# Reading a nanobody's interface with Alba

A helix-borne tyrosine stands out in this site, which is otherwise built mostly from strands and loops. It belongs to Alba, a DNA/RNA-binding protein from TACK-group archaea.

Target sequence: MEESALIIVSTKKPVMNYVTACVTAFNSGHRKLLLRARGRSISSAVDVVNLLKSGFLSGLKVERVGVGSEDVDGGNDPVSFIEIEISRP

Starting nanobody: QVQLVESGGGLVQPGGRLRLSCAASGFTFPLYGMQWYRQSPGTERELVAAIDNIIGNTDYGDSVKGRFTISRDNAKTTVYLEMNSLKPEDTATYYCSARNGFKNYWGRGTQVTVSS

Modelled complex:
């Protein structure tokens, strides 16, 4: 089936690093990418997608968005996450 | 067919170390993100560590950050989990996972028991 490669988005690198990585991955033949981000990094993942749509990959599709939380240590404060699957037509 | 075979689990004393390995076959390994999950009886599986396949970024569950390290070797089609400073709370079945978008492929798991 179609592969959807993983990119873990964090706040440790500028948003543009992730934009460039997405463009490079698509240009190298990847058809779908999954951006995953947790906590404070969630807004960065959305920023990456918005920048790709507005400035780098016209026609970018958002295939699916997943949201959720992960339970750490069996009941401590869960960490929110987002997963955004994108493709180019 | 996707196959993921974990190894390296066992019994270890608190403060000890283990290295888990996950041998992967049946897919083009470099095209997939890889993950380790764990599960104790009566709990849901929780993410332990993930490593992406585009830029090599990693992520860790908060309870293991600083103690565990995920890595991958594309030439050997293997993902590793180095576990240091093990605690009784780390006792669980550890599962290797290959990620294709929202789809996860799972190994059979390997048991890690941390007890004196």
């Amino acid at each position: 089936m179609e592969e959807s490669a993983l990119i873990i988005v964090s706040t440790k690198k500028p948003v543009m690093n992730y934009v460039t990585a997405c463009v490079t991955a698509f240009n190298s033949g990847h058809r779908k990418l999954l951006l995953r981000a947790r906590g404070r990094s969630i807004s960065s993942a959305v920023d990456v997608v918005n920048l790709l749509k507005s400035g780098f990959l016209s026609g970018l599709k958002v295939e699916r968005v997943g949201v959720g939380s992960e339970d750490v240590d069996g009941g401590n404060d869960p960490v929110s996450f987002i997963e955004i699957e994108i493709s180019r037509p | 067919q996707v196959q993921l075979v974990e190894s390296g689990g066992g019994l270890v004393q608190p403060g000890g170390r283990l290295r888990l390995s996950c041998a992967a076959s049946g897919f083009t390994f470099p095209l997939y993100g890889m993950q380790w999950y764990r599960q104790s009886p009566g709990t849901e599986r929780e993410l332990v560590a993930a490593i992406d396949n585009i830029i090599g970024n990693t992520d860790y569950g908060d309870s293991v950050k600083g103690r565990f390290t995920i890595s991958r070797d594309n030439a050997k089609t293997t993902v590793y989990l180095e576990m240091n400073s093990l605690k009784p709370e780390d006792t669980a079945t550890y599962y290797c996972s290959a990620r294709n978008g929202f789809k996860n492929y799972w190994g059979r798991g390997t048991q890690v028991t941390v007890s004196s």

Numbering is sequential along each chain, with no antibody scheme. Every structure and binding effect here is inferred by computation, and none is observed. Substitutions are always in the binder, and the baseline is the best design so far.

## Step 1

Q: Binder Thr28 and Pro30 in CDR1 make no steady contact, while Arg99 in CDR3 meets target Leu34 and pairs with Glu83, near Arg36. What do T28F, P30S and R99K do?

A: They are predicted to impair binding and are dropped. Lys99 keeps arginine's contacts and Phe28 only grazes target Glu3, so the contacts leave the loss unexplained.

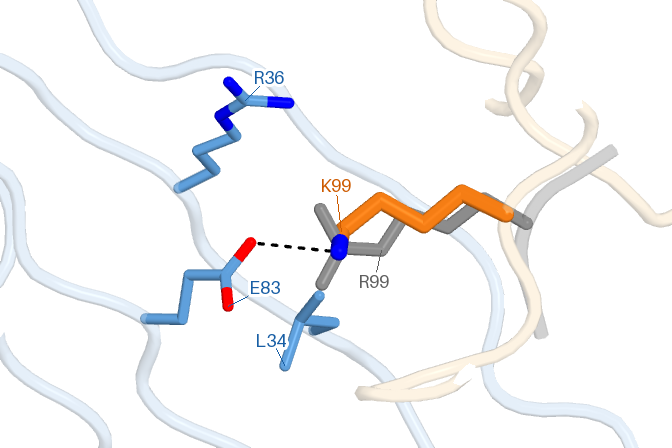
R99K beside target Leu34, Arg36 and Glu83, with the old side chain gray, the new one orange and target residues blue. These views use one predicted model apiece and draw its polar contacts as dashes; a bond that most other predictions lack is treated as absent in the text.

## Step 2

Q: What about T28F and P30S alone, at those same non-contacting positions?

A: The pair is predicted to be very harmful and is discarded. Neither new residue holds a contact. Comparison with step 1 suggests that Lys99 softened the damage.

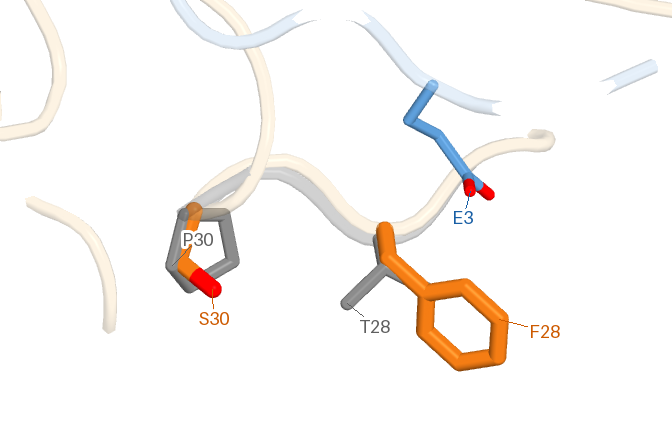
T28F and P30S near target Glu3.

## Step 3

Q: Binder Phe29 and Pro30 have no steady partner, and Leu31 rests against target Glu3. How do F29S, P30S and L31G fare?

A: Predicted to improve binding, they enter the baseline. Gly31 gives up leucine's contact and Arg99 leaves target Leu34, but Ser30 and Thr28 now hydrogen-bond to Glu3. Hydroxyls may suit this acidic residue, though no single substitution can take the credit.

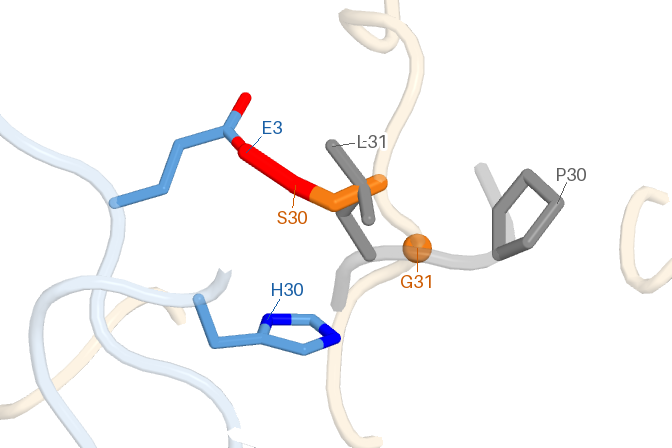
L31G and P30S with target Glu3 and His30.

## Step 4

Q: Binder Arg99 now touches target Leu6 and still pairs with Glu83, near Arg36. What follows from R99A?

A: Binding is far less likely, by the model, so arginine stays. No reliable pose emerges. The salt bridge and long side chain probably outweigh any repulsion from target Arg36.

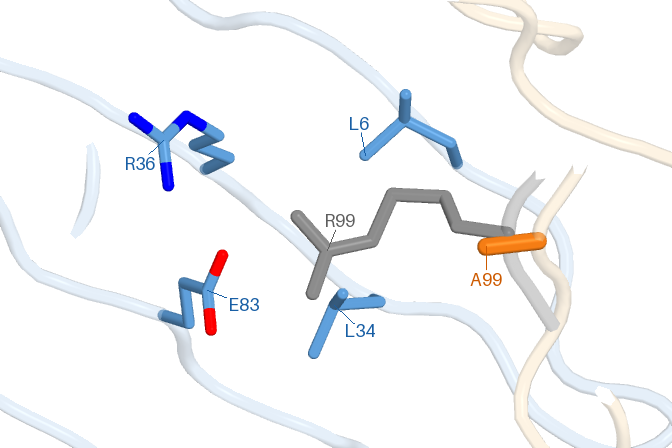
R99A laid onto the earlier pose, with target Leu6, Leu34, Arg36 and Glu83.

## Step 5

Q: In CDR3, Asn100 contacts target Glu3 and Ser4, Gly101 bonds backbone to backbone with Ser4, and Phe102 lies across target Leu34, Arg64, Gly66, Glu83 and Glu85. What of N100Q, G101L and F102I?

A: The trio is predicted to destabilize the complex severely and is set aside. The binder finds no convincing placement, and the blame cannot be divided.

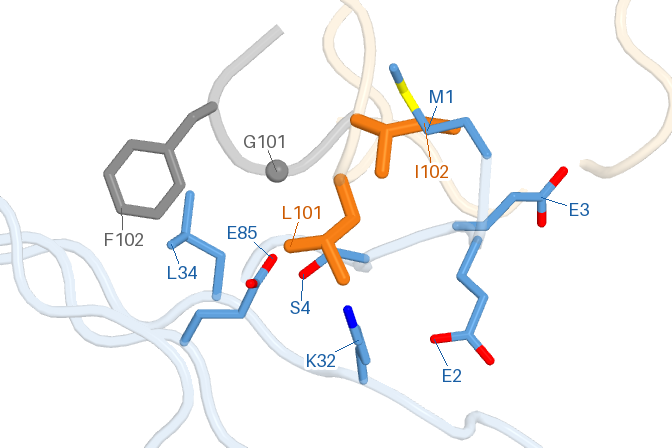
F102I and G101L laid onto the earlier pose, near target Ser4, Leu34 and Glu85.

## Step 6

Q: Binder Thr28 currently hydrogen-bonds to target Glu3. What does T28F do in this setting?

A: It is predicted to be helpful and joins the baseline. Phe28 has no steady contact, but the Gly31 backbone now bonds to Glu3 and framework Glu46 meets target Asp71, despite their like charges. The benefit may be indirect and, given step 2, dependent on the surrounding loop.

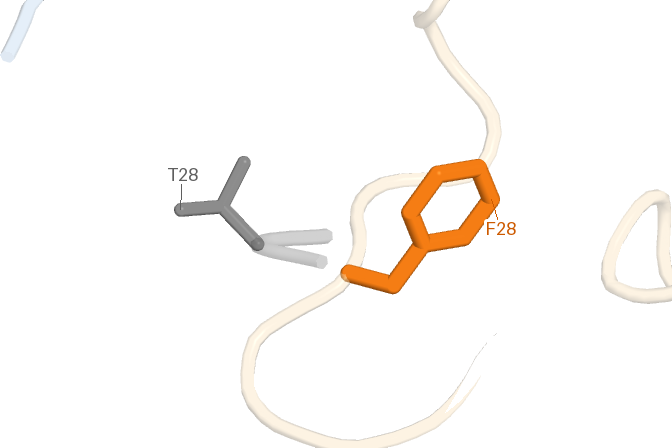
T28F, with the old binder laid onto the new pose and no target residue near enough to draw.

## Step 7

Q: Binder Asp52 in CDR2 lies along target Leu6, Ile7 and Ile8, bonding to the Ile8 backbone, while Arg99 pairs with target Glu83. What about D52Y and R99Y?

A: Together they are predicted to impair binding greatly and are rejected. No dependable pose remains. The rings may crowd the target's strands, and Tyr99 cannot form the salt bridge.

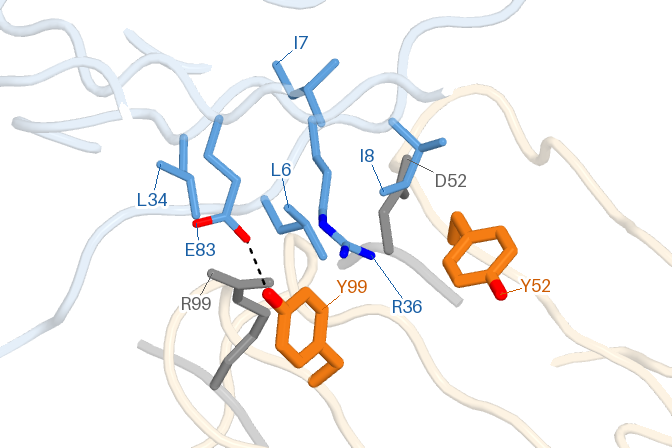
R99Y and D52Y with target Leu6, Ile7, Ile8 and Glu83.

## Step 8

Q: Binder Gly101 meets target Ser4 through its backbone. How does G101S fare?

A: Even this small addition is predicted to be very harmful, so glycine stays. The model cannot settle on a pose. The position may lack room for a side chain, or need a backbone shape that favors glycine.

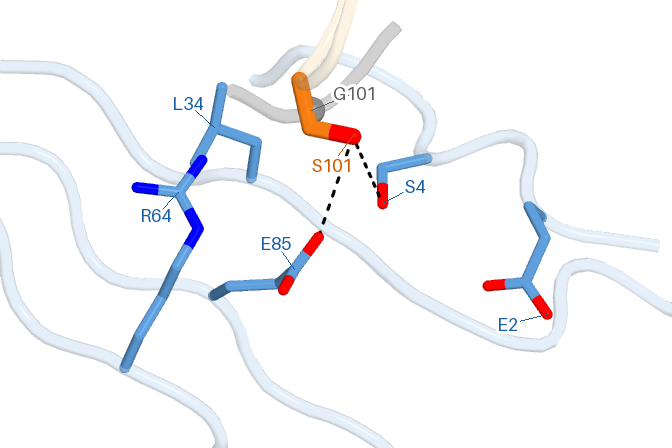
G101S among target Glu2, Ser4, Leu34 and Glu85.

## Step 9

Q: Binder Gly33 brushes target Leu6, Asp59 touches target Ile8 and pairs with Arg38, and Arg99 pairs with target Glu83. What do G33Y, D59G and R99M do?

A: By the model, this variant is much less likely to bind, and it is dropped. The binder shifts, putting Tyr33 against target Val15, Asp47 and Leu51, and Met99 against Leu51 and Phe56. Removing the salt bridges may leave the original site unanchored.

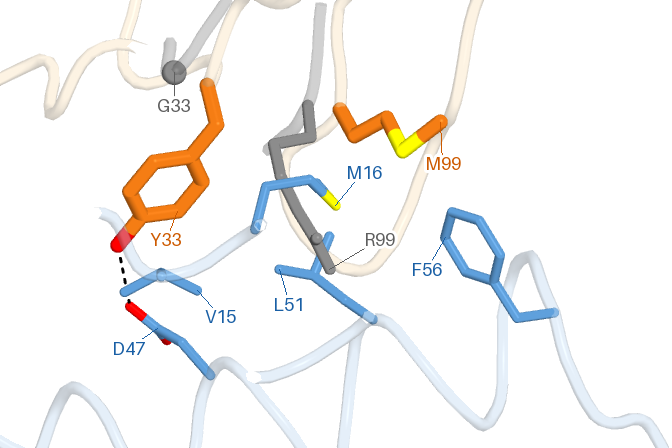
R99M and G33Y, with the old binder laid onto the new pose, near target Val15, Asp47, Leu51 and Phe56.

## Step 10

Q: Binder Phe102 covers the patch around target Leu34 and Gly66. What happens with F102H?

A: A large destabilization of the complex is predicted, and phenylalanine is retained. No trustworthy pose is found. Histidine is smaller and more polar, probably a poor cover for leucine and the carbon stems of nearby charged residues.

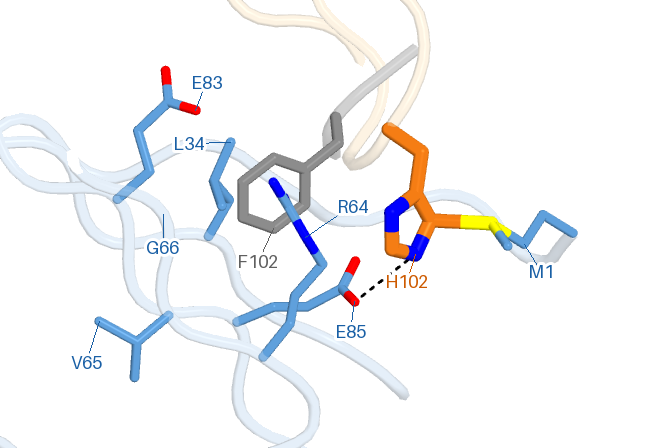
F102H with target Leu34, Arg64, Gly66, Glu83 and Glu85.

## Step 11

Q: In the baseline, binder Ser29 hydrogen-bonds to target Glu3. What does S29L do?

A: It is predicted to impair binding sharply and is not kept. Leu29 makes no steady contact, and the bonds from binder Gly31 to target Glu3 and binder Tyr37 to target Glu70 disappear. The small hydroxyl may help position CDR1.

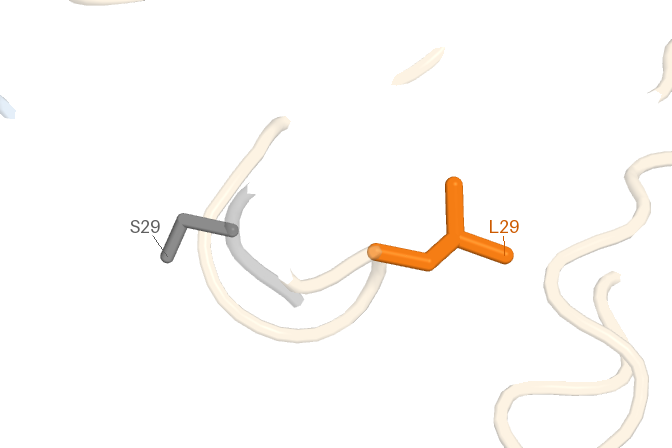
S29L, with the old binder laid onto the new pose and no target residue within drawing range.

## Step 12

Q: Binder Asn53 touches target Ala5 and Leu6 and bonds to the Leu6 backbone. Arg99 touches Leu6 and pairs with Glu83. What of N53S and R99K?

A: The pair is predicted to stabilize the complex and is carried forward. Ser53 keeps the bonds to Leu6 with less bulk, while Lys99 keeps the salt bridge and rests on target Leu34. Shorter side chains may fit more easily, but their shares are unresolved.

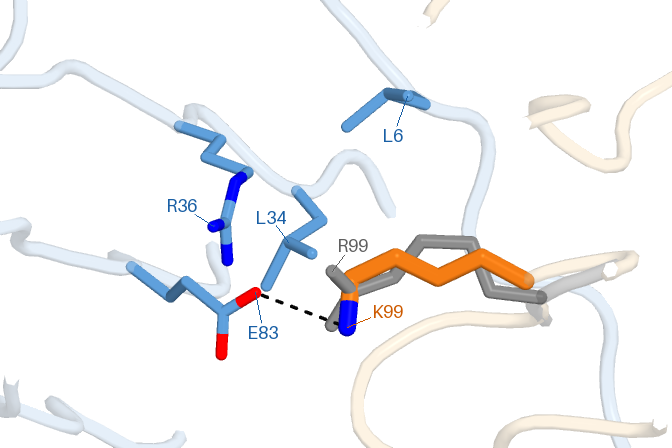
R99K with target Leu6, Leu34, Arg36 and Glu83.

## Step 13

Q: Binder Gly33 skims target Leu6, Asp59 pairs with target Arg38, and Phe102 covers the Leu34 patch. How do G33L, D59E and F102N fare?

A: They are predicted to be very harmful, and the baseline stands. Leu33 reaches target Leu6 and Ile8, and Glu59 keeps the salt bridge. However, Asn102 merely grazes target Arg64, and binder Ser53 loses its backbone pairing with Leu6. Either loss could contribute.

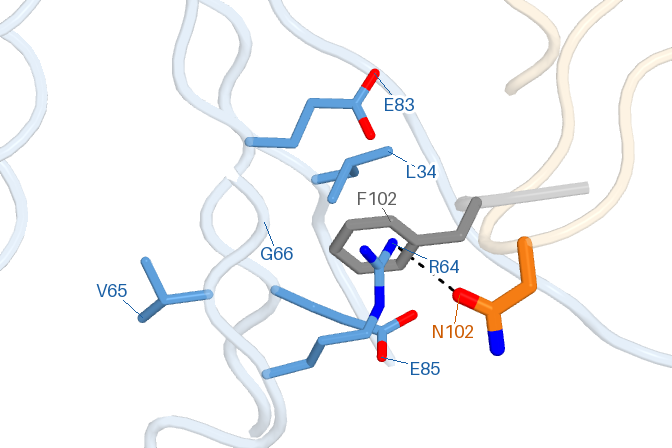
F102N with target Leu34, Arg64, Glu83 and Glu85.

## Step 14

Q: Binder Ser29 bonds to target Glu3, Ile51 brushes target Leu6 and Ile8, and Tyr105 skims target Met1. What follows from S29N, I51M and Y105G?

A: Binding becomes far less likely, by the model, and none is adopted. Asn29 touches Glu3 without the hydrogen bond, Met51 stays marginal, and Gly105 has no steady contact. The lost bond echoes step 11, though the other substitutions may matter too.

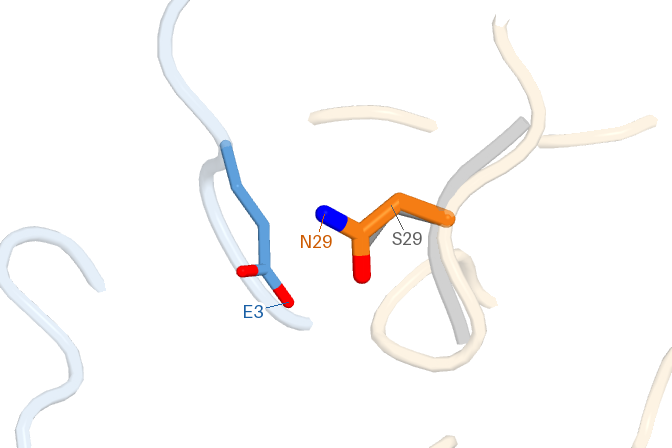
S29N beside target Glu3.

## Step 15

Q: Binder Gly33 is just within reach of target Leu6, and Asn100 bonds to the backbone of target Glu2 and Ser4. What do G33A and N100G do?

A: They are predicted to destabilize the complex markedly and are discarded. Ala33 rests against Leu6, but Gly100 forfeits asparagine's bonds and binder Ser29 releases target Glu3. A looser hold on the target's N-terminus is a plausible cause.

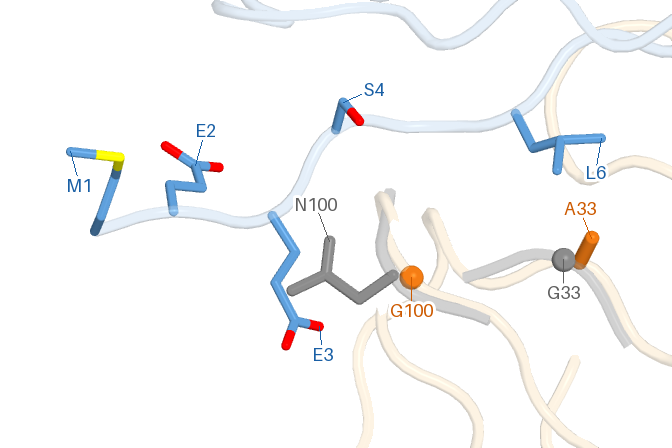
N100G and G33A with target Glu2, Glu3, Ser4 and Leu6.

## Step 16

Q: Binder Gly101 still pairs with the backbone of target Ser4. What about G101P?

A: Proline is predicted to be severely harmful and is rejected. No credible pose results. It lacks a backbone NH, but serine also fared badly here, so limited room or backbone geometry is the likelier shared explanation.

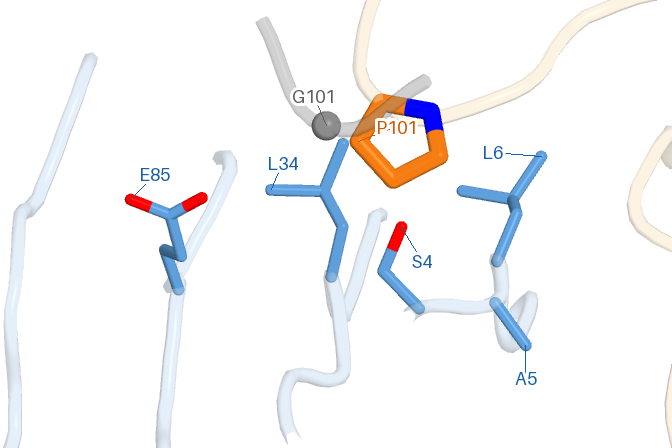
G101P near target Ser4, Ala5 and Leu6.

## What Alba wants from a binder

The best design comes from step 12 and carries T28F, F29S, P30S, L31G, N53S and R99K. Its modelled interface is confident, and it is predicted to be far more likely to bind than the start.

Final nanobody: QVQLVESGGGLVQPGGRLRLSCAASGFFSSGYGMQWYRQSPGTERELVAAIDSIIGNTDYGDSVKGRFTISRDNAKTTVYLEMNSLKPEDTATYYCSAKNGFKNYWGRGTQVTVSS

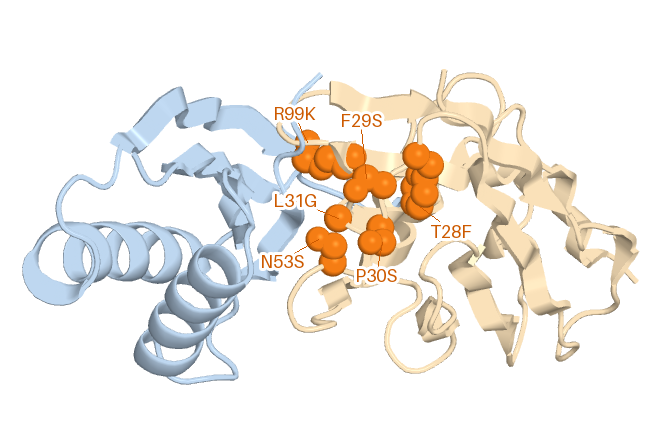
The whole final complex, with the target pale blue, the binder pale orange and changed side chains as orange spheres.

In CDR3, the predictions favor a long, positive side chain at 99 for target Glu83, asparagine at 100 and glycine at 101 for the N-terminal backbone, and phenylalanine at 102 over target Leu34. In CDR1, they favor a small hydroxyl at 29 for target Glu3.

In CDR2, compact, polar Asp52 and Ser53 bond to the target strand from Leu6 to Ile8, with acidic residue 59 nearby for target Arg38. Binder Ile54 lies against target Ala25, and Ile55 and Asn57 meet target Tyr18, though these three are never varied.

The predictions argue against removing the charge at 99, replacing Gly101, or putting a smaller, polar residue at 102. Enlarging Gly33 also appears only in poorly scoring designs, although always alongside other substitutions.